Tuning a nanobody against an ABM domain-containing protein

The target is an ABM domain-containing protein: MAVLVHSEGADWNQELYQATFDRVIPDRSDPPAGLIAHFAGPVEQGGWQVVDVWESEEAFRRFMEEAVLPAAKDLGAPPFDSHLGEVRNSLIP

The starting nanobody, numbered sequentially along its chain: QVQLQESGGGLVQAGGSLRLSCTTSGRTPVINVISWFRQAPGEEREFVGAIQIDTGKTYYADSVKGRFTISRDNAKNTFYLQMNSLKTEDTAVYYCAAGMTAYYDTPELYRYWGQGTQVTVSS

Predicted structure:
Amino acid sequence: MAVLVHSEGADWNQELYQATFDRVIPDRSDPPAGLIAHFAGPVEQGGWQVVDVWESEEAFRRFMEEAVLPAAKDLGAPPFDSHLGEVRNSLIP
Amino acid sequence: QVQLQESGGGLVQAGGSLRLSCTTSGRTPVINVISWFRQAPGEEREFVGAIQIDTGKTYYADSVKGRFTISRDNAKNTFYLQMNSLKTEDTAVYYCAAGMTAYYDTPELYRYWGQGTQVTVSS
């Protein structure tokens, strides 16, 4: 079952996000297995957020464990939160 | 937000055993690890052990290895720290923490903390 994932880090910024993104998705034509959509941007009062859609929670957790967490470790990144939501409808023009 | 609550602390004689519980509640963020830390007065928080949620693999500090065991129940809302062969050096406030991190022994990388439960080991 596809999942909506909202991630937010109050001490994250564009530069740290981009450094992380470049490590974990170095080729945009070869995205992580199970990623359907990825959107990212600043939070109005500071910080950074990402909204993803994944084919499954397992695909998201695998990508987090195998790619994102090691990259964040290497970059000394601060913590972030992720929350899952159910996909009840979708439209991608 | 996830809420963590420890319970099961108390006074125990050296050589004795005690089991701590860490209960999670509320809307849960995605986490990959539950860890136990402890802190004696005037000291920094010390890593005790961790359990990776997806695999069940456990990790322990050298000072507790072989004496402490981390487990979870089938409902996955409660994690246990079984402490055996307790020593006076084990006296501390024990905290459970939850996070999404590759560094299990680094307290600064955990977002969610319980309020702590006191364990006192008397000689």

All structures here are computer models, and every outcome is predicted from them rather than measured.

Problem: What does A102M do in the nanobody's CDR3 loop?

Solution: It comes out behind the start in the prediction. A methyl group becomes a long, flexible side chain, but neither design is placed reliably on the target, so contacts cannot say why.

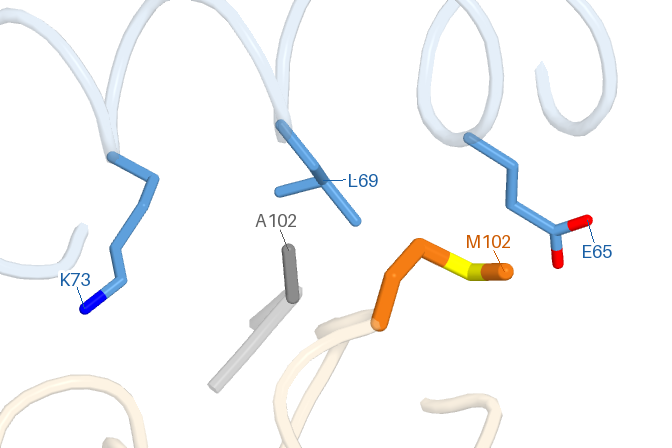
A102M near target Glu65, Leu69 and Lys73, with the old side chain gray, the new one orange and target residues blue. Throughout, dashed lines are the polar contacts of just the one model drawn; a bond that most other predictions lack is treated as absent in the text.

Problem: How does Q52R+M100S+L109D fare, spanning CDR2 and CDR3?

Solution: This mutant also falls behind the start. It adds two charges and gives up two hydrophobic side chains, and without a settled pose no single edit can be blamed.

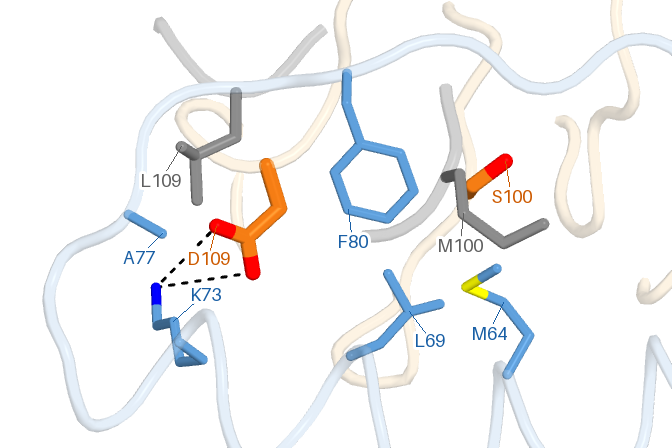
M100S and L109D with target Met64, Leu69, Lys73, Ala77 and Phe80.

Problem: What about R27L in CDR1?

Solution: The prediction puts it behind the start. A positive side chain becomes a greasy one, but the docking is too uncertain to explain the result.

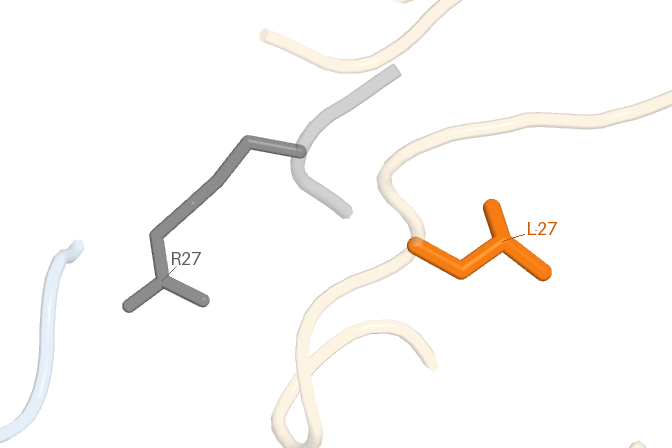
R27L, with the old binder laid onto the new pose and no target residue close enough to draw.

Problem: What does M100S do alone?

Solution: It comes out behind the start. Small, polar serine offers less hydrophobic surface in CDR3 than methionine, a possible cause that these uncertain poses cannot confirm.

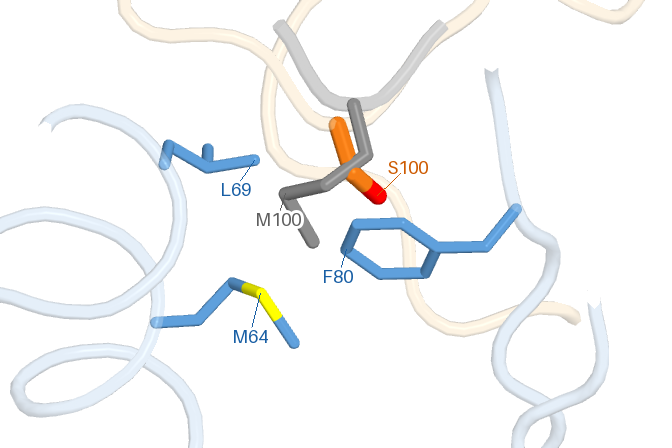
M100S with target Met64, Leu69 and Phe80.

Problem: How does N32L+T101D+R111S compare?

Solution: It trails in the prediction, so the start remains the current lead. CDR1 loses a polar amide and CDR3 becomes more negative, with no dependable contacts to separate the effects.

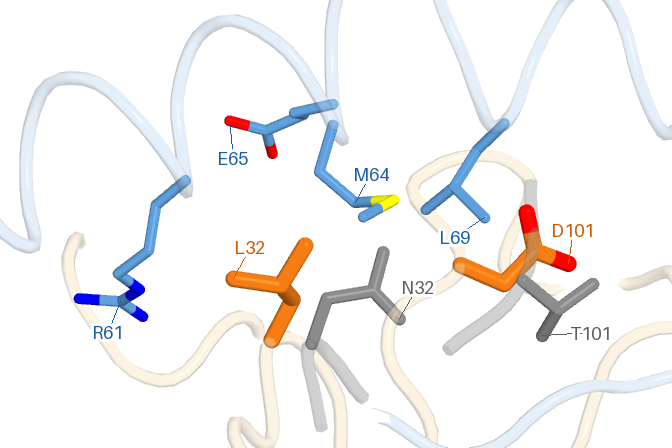
N32L and T101D with target Arg61, Met64, Glu65 and Leu69.

Problem: What happens with T28G in CDR1?

Solution: It comes out ahead in the prediction and becomes the current lead. The nanobody now takes a well-defined position, in which its Gly28 only grazes target His83. So light a contact hardly explains the gain. Glycine's backbone freedom may instead help the loop settle against the target's strand.

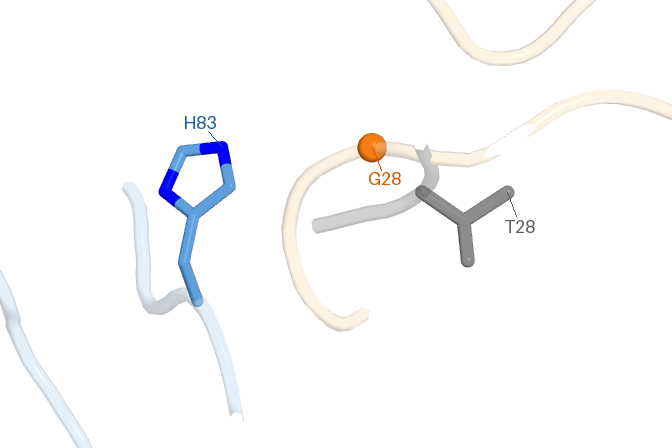
T28G beside target His83.

Problem: With Gly28 carried forward, what does N32D do?

Solution: The mutant lands behind the current lead. In CDR1, Asn32 hydrogen-bonds to Glu65 on a target helix, while with aspartate the pose becomes uncertain. Aspartate is similar in size but lacks the amide donor, and its charge probably repels the glutamate.

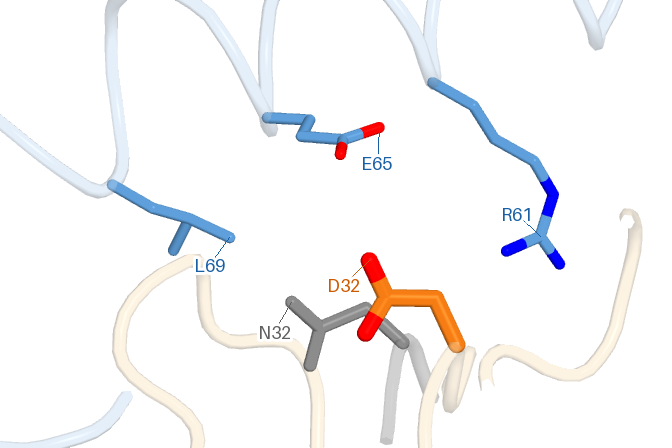
N32D with target Arg61, Glu65 and Leu69.

Problem: Where does D54G+Y103L+R111D land?

Solution: Far behind in the prediction. In the current lead, Asp54 in CDR2 forms a salt bridge with target Arg61, and Arg111 in CDR3 forms another with target Asp81. The nanobody's Tyr103 rests against target Lys73 and hydrogen-bonds to its backbone. The mutant removes the groups behind these bonds and no longer docks reliably, though each edit's share is unknown.

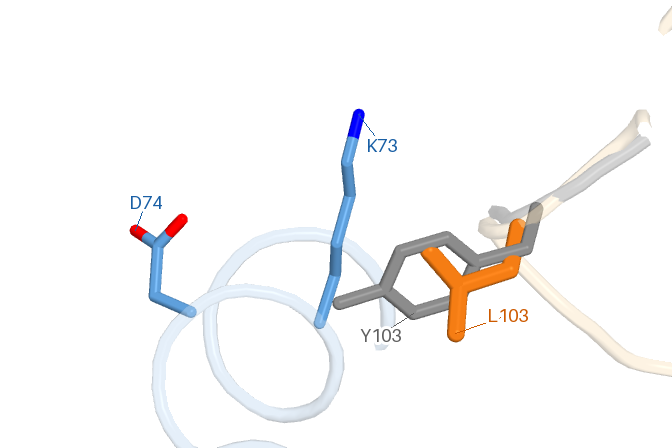
Y103L with target Lys73 and Asp74.

Problem: What comes of Q52R+D54R+M100S?

Solution: It comes out far behind the current lead. Before the edits, the nanobody's Gln52 hydrogen-bonds to target Glu65, its Asp54 pairs with target Arg61, and its Met100 lies against target Met64 and Leu69. Afterward, no clear pose emerges. Facing Arg61 with another arginine and shrinking a hydrophobic contact could both contribute.

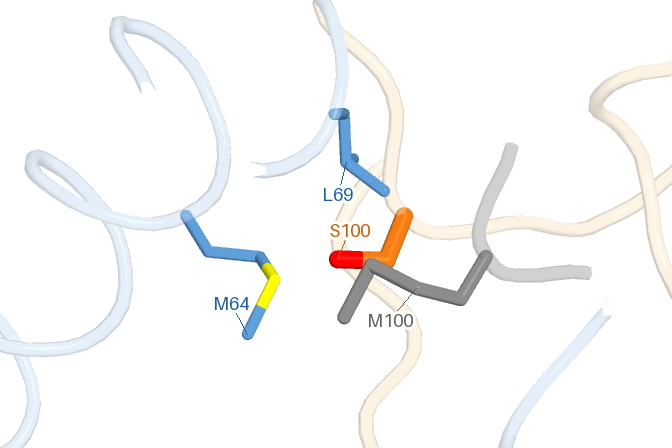
M100S with target Met64 and Leu69.

Problem: How does T55S fare in CDR2?

Solution: The prediction has it about level, and the current lead keeps Thr55. Neither residue holds a consistent contact with the target, which may be why losing a methyl group matters little.

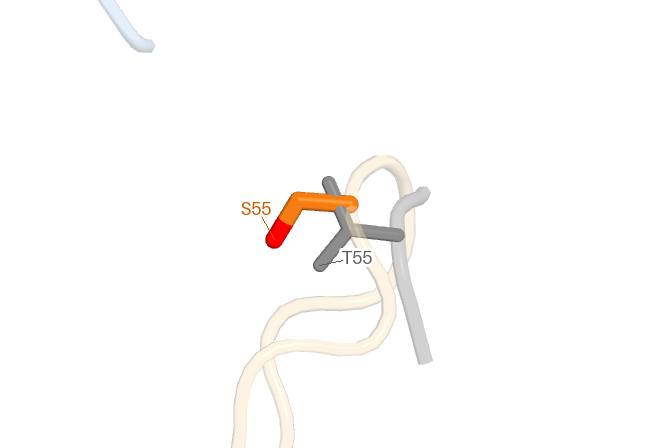
T55S, with no target residue near enough to draw.

Problem: What is the effect of I31E+Y103F+R111Q?

Solution: This mutant falls far behind in the prediction. The current lead's Ile31 hydrogen-bonds to target Arg61 through its backbone, which glutamate could in principle also do. However, phenylalanine lacks the hydroxyl available for bonding to the backbone of target Lys73, and glutamine cannot form a salt bridge with target Asp81. The pose becomes unreliable, and any of the three edits may be responsible.

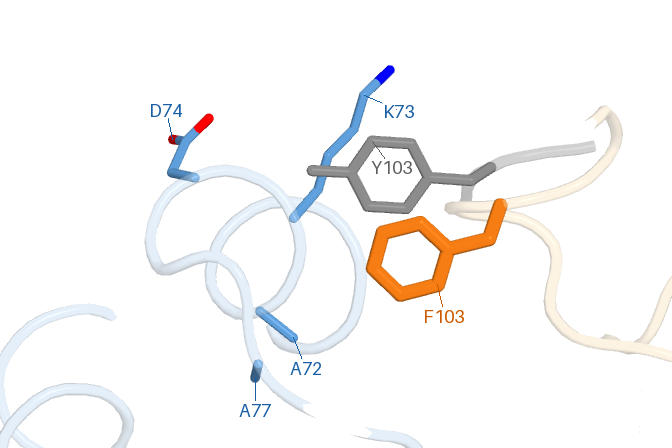
Y103F, with the mutant laid onto the earlier design's pose, near target Ala72, Lys73, Asp74 and Ala77.

Problem: What does V30T do in CDR1?

Solution: It comes out behind the current lead. The nanobody's Val30 nestles against target Phe60, Ser82 and Leu84, with a backbone-to-backbone hydrogen bond to Ser82. Threonine has nearly the same shape, yet leaves the docking uncertain. Its hydroxyl probably suits this largely hydrophobic patch poorly.

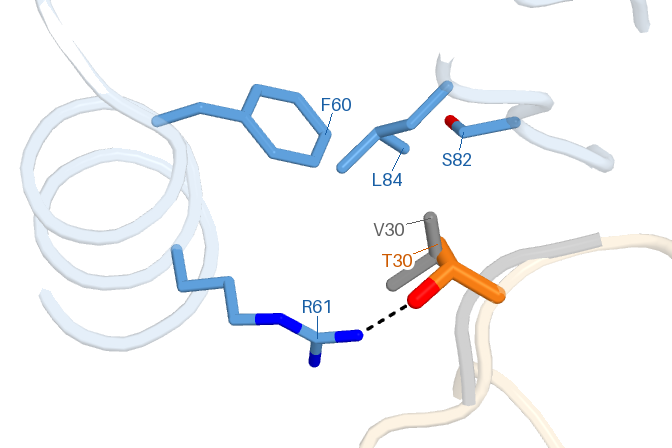
V30T with target Phe60, Arg61, Ser82 and Leu84.

Problem: And L109D by itself?

Solution: The prediction places it far behind. Leu109 in CDR3 only brushes target Pro79, yet with aspartate there is no dependable pose. A charge may be unwelcome beside the nonpolar proline ring, but that faint contact does not explain so large a drop.

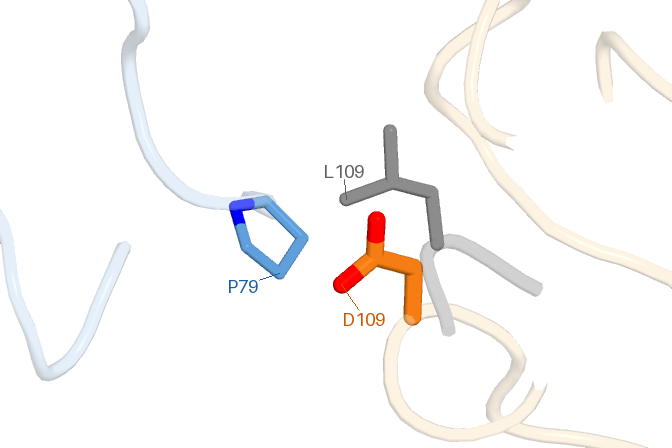
L109D beside target Pro79.

Problem: How does M100W compare?

Solution: It comes out ahead in the prediction and joins T28G in the current lead. Methionine touches target Met64 and Leu69. Tryptophan keeps both, reaches target Phe60, Phe80, Asp81 and Ser82, and hydrogen-bonds to Ser82. Its broad ring seems to fill the space between helix and strand, outweighing the lost packing of nanobody Val30 against target Phe60 and nanobody Gln52 against target Glu65.

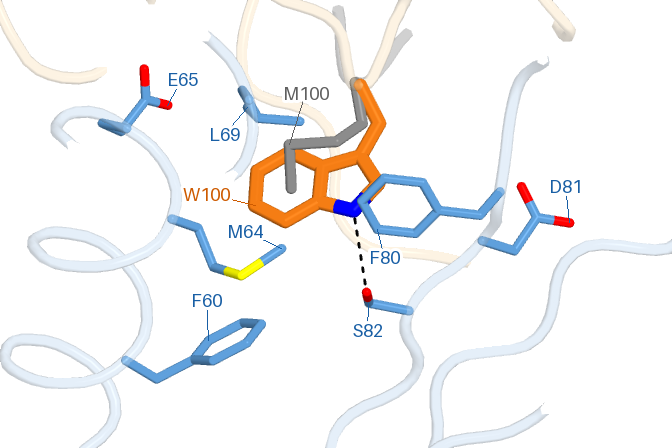
M100W among target Phe60, Met64, Leu69, Phe80, Asp81 and Ser82.

Problem: What happens with N32F+I53W+W100T, one edit in each CDR?

Solution: The mutant comes out far ahead in the prediction, and all three edits carry forward. The nanobody's Phe32 trades asparagine's hydrogen bond to target Glu65 for packing across target Phe60, Arg61, Met64, Glu65 and Leu69. Its Trp53 leans on target Arg61, where isoleucine has no lasting contact, and its Thr100 just skims target Leu69, Pro79, Phe80 and Asp81.

Elsewhere, nanobody Val30 regains target Phe60, and the backbones of nanobody Asp54 and Thr55 hydrogen-bond to target Glu65. Phe32 appears to take over much of the hydrophobic patch from Trp100, though no edit can be credited alone.

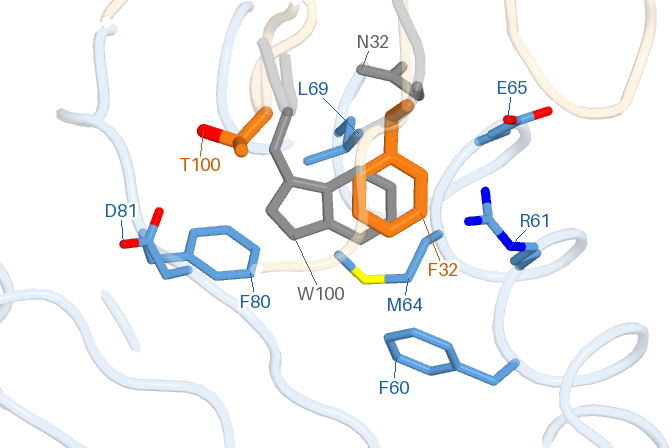
W100T and N32F with target Phe60, Arg61, Met64, Glu65, Leu69, Phe80 and Asp81.

Problem: What does A102G do in this setting?

Solution: It comes out about even, so the current lead keeps Ala102. Alanine sits against target Leu69 and Lys73, which glycine scarcely reaches. Packing also lapses between nanobody Pro29 and target His83, and between nanobody Tyr103 and target Ala77. The contacts do not explain why these losses cost so little.

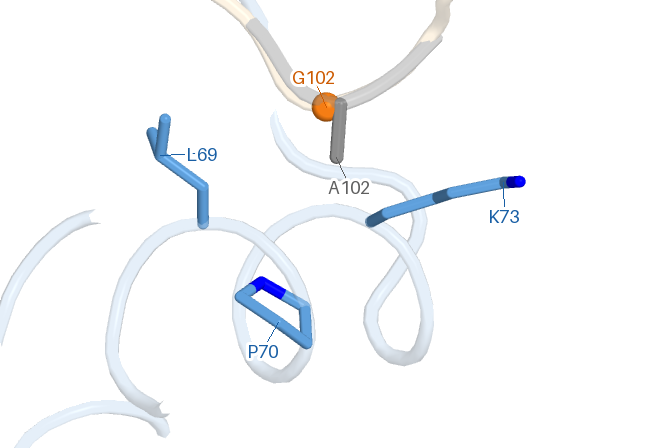
A102G with target Leu69, Pro70 and Lys73.

Problem: How does T100F fare?

Solution: It drops far behind in the prediction. Despite its size, phenylalanine only skims target Pro79, Phe80 and Asp81, and loses threonine's light touch on target Leu69. Nanobody Thr101 also stops packing against target Pro79. Since tryptophan is favored here alongside Asn32, bulk itself is unlikely to be the trouble. More plausibly, the nanobody's Phe32 now occupies the space a second ring would need.

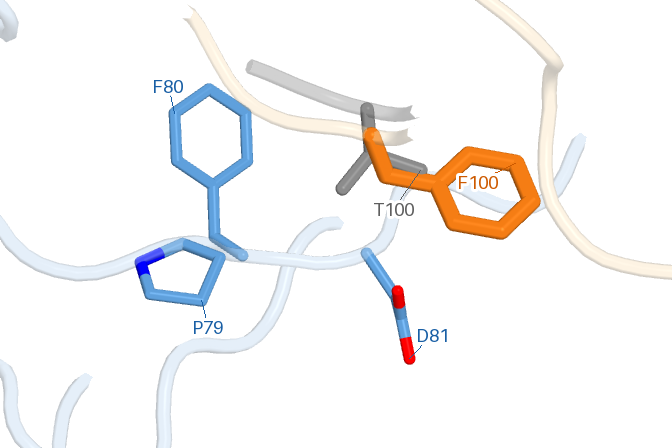
T100F with target Pro79, Phe80 and Asp81.

Problem: Where does L109W land?

Solution: Behind the current lead in the prediction. Leucine now packs against target Pro79, and tryptophan extends that contact to target Pro78. Nanobody Thr100 also gains hydrogen bonds to target Asp81 and the backbone of target Phe80. These additions leave the setback unexplained, a reminder that more contacts need not make a better design.

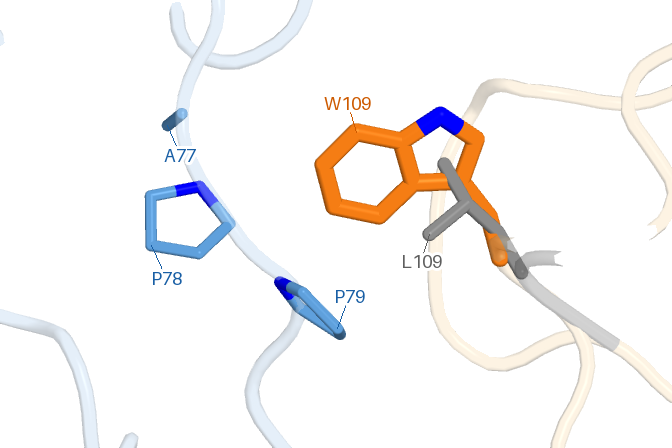
L109W with target Ala77, Pro78 and Pro79.

The best design of the series carries T28G+N32F+I53W+M100T. It comes out far ahead of the start in the prediction, with a confidently modelled interface.

Its sequence is: QVQLQESGGGLVQAGGSLRLSCTTSGRGPVIFVISWFRQAPGEEREFVGAIQWDTGKTYYADSVKGRFTISRDNAKNTFYLQMNSLKTEDTAVYYCAAGTTAYYDTPELYRYWGQGTQVTVSS

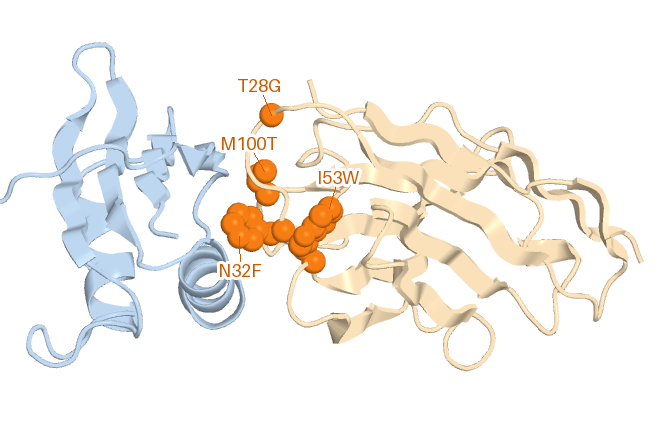
The whole final complex, with the target pale blue, the nanobody pale orange and side chains that differ from the start as orange spheres.

So what does this target want from a binder? The predictions favor hydrophobic cover for target Phe60, Met64 and Leu69, supplied by one aromatic side chain at nanobody position 32 or 100. The best combination has Phe32 with a small Thr100, plus Trp53 against target Arg61. Along the target's strand, they favor a flexible Gly28 and a nonpolar Val30 whose backbone pairs with target Ser82.

Around that core, the favored nanobody keeps Asp54 against target Arg61, CDR2 backbone hydrogen bonds to target Glu65, Tyr103 against target Lys73, Gly76 and Ala77, and Arg111 paired with target Asp81. Positions 54, 103 and 111 are only changed in combinations, so their individual importance is inferred. Nanobody Thr101 and Leu109 cover target Pro79, while serine at 55 and glycine at 102 are tolerated.

In the nanobody, the predictions argue against an acid at 32 or 109, a polar threonine at 30, tryptophan at 109, and a second phenylalanine at 100 once Phe32 is in place.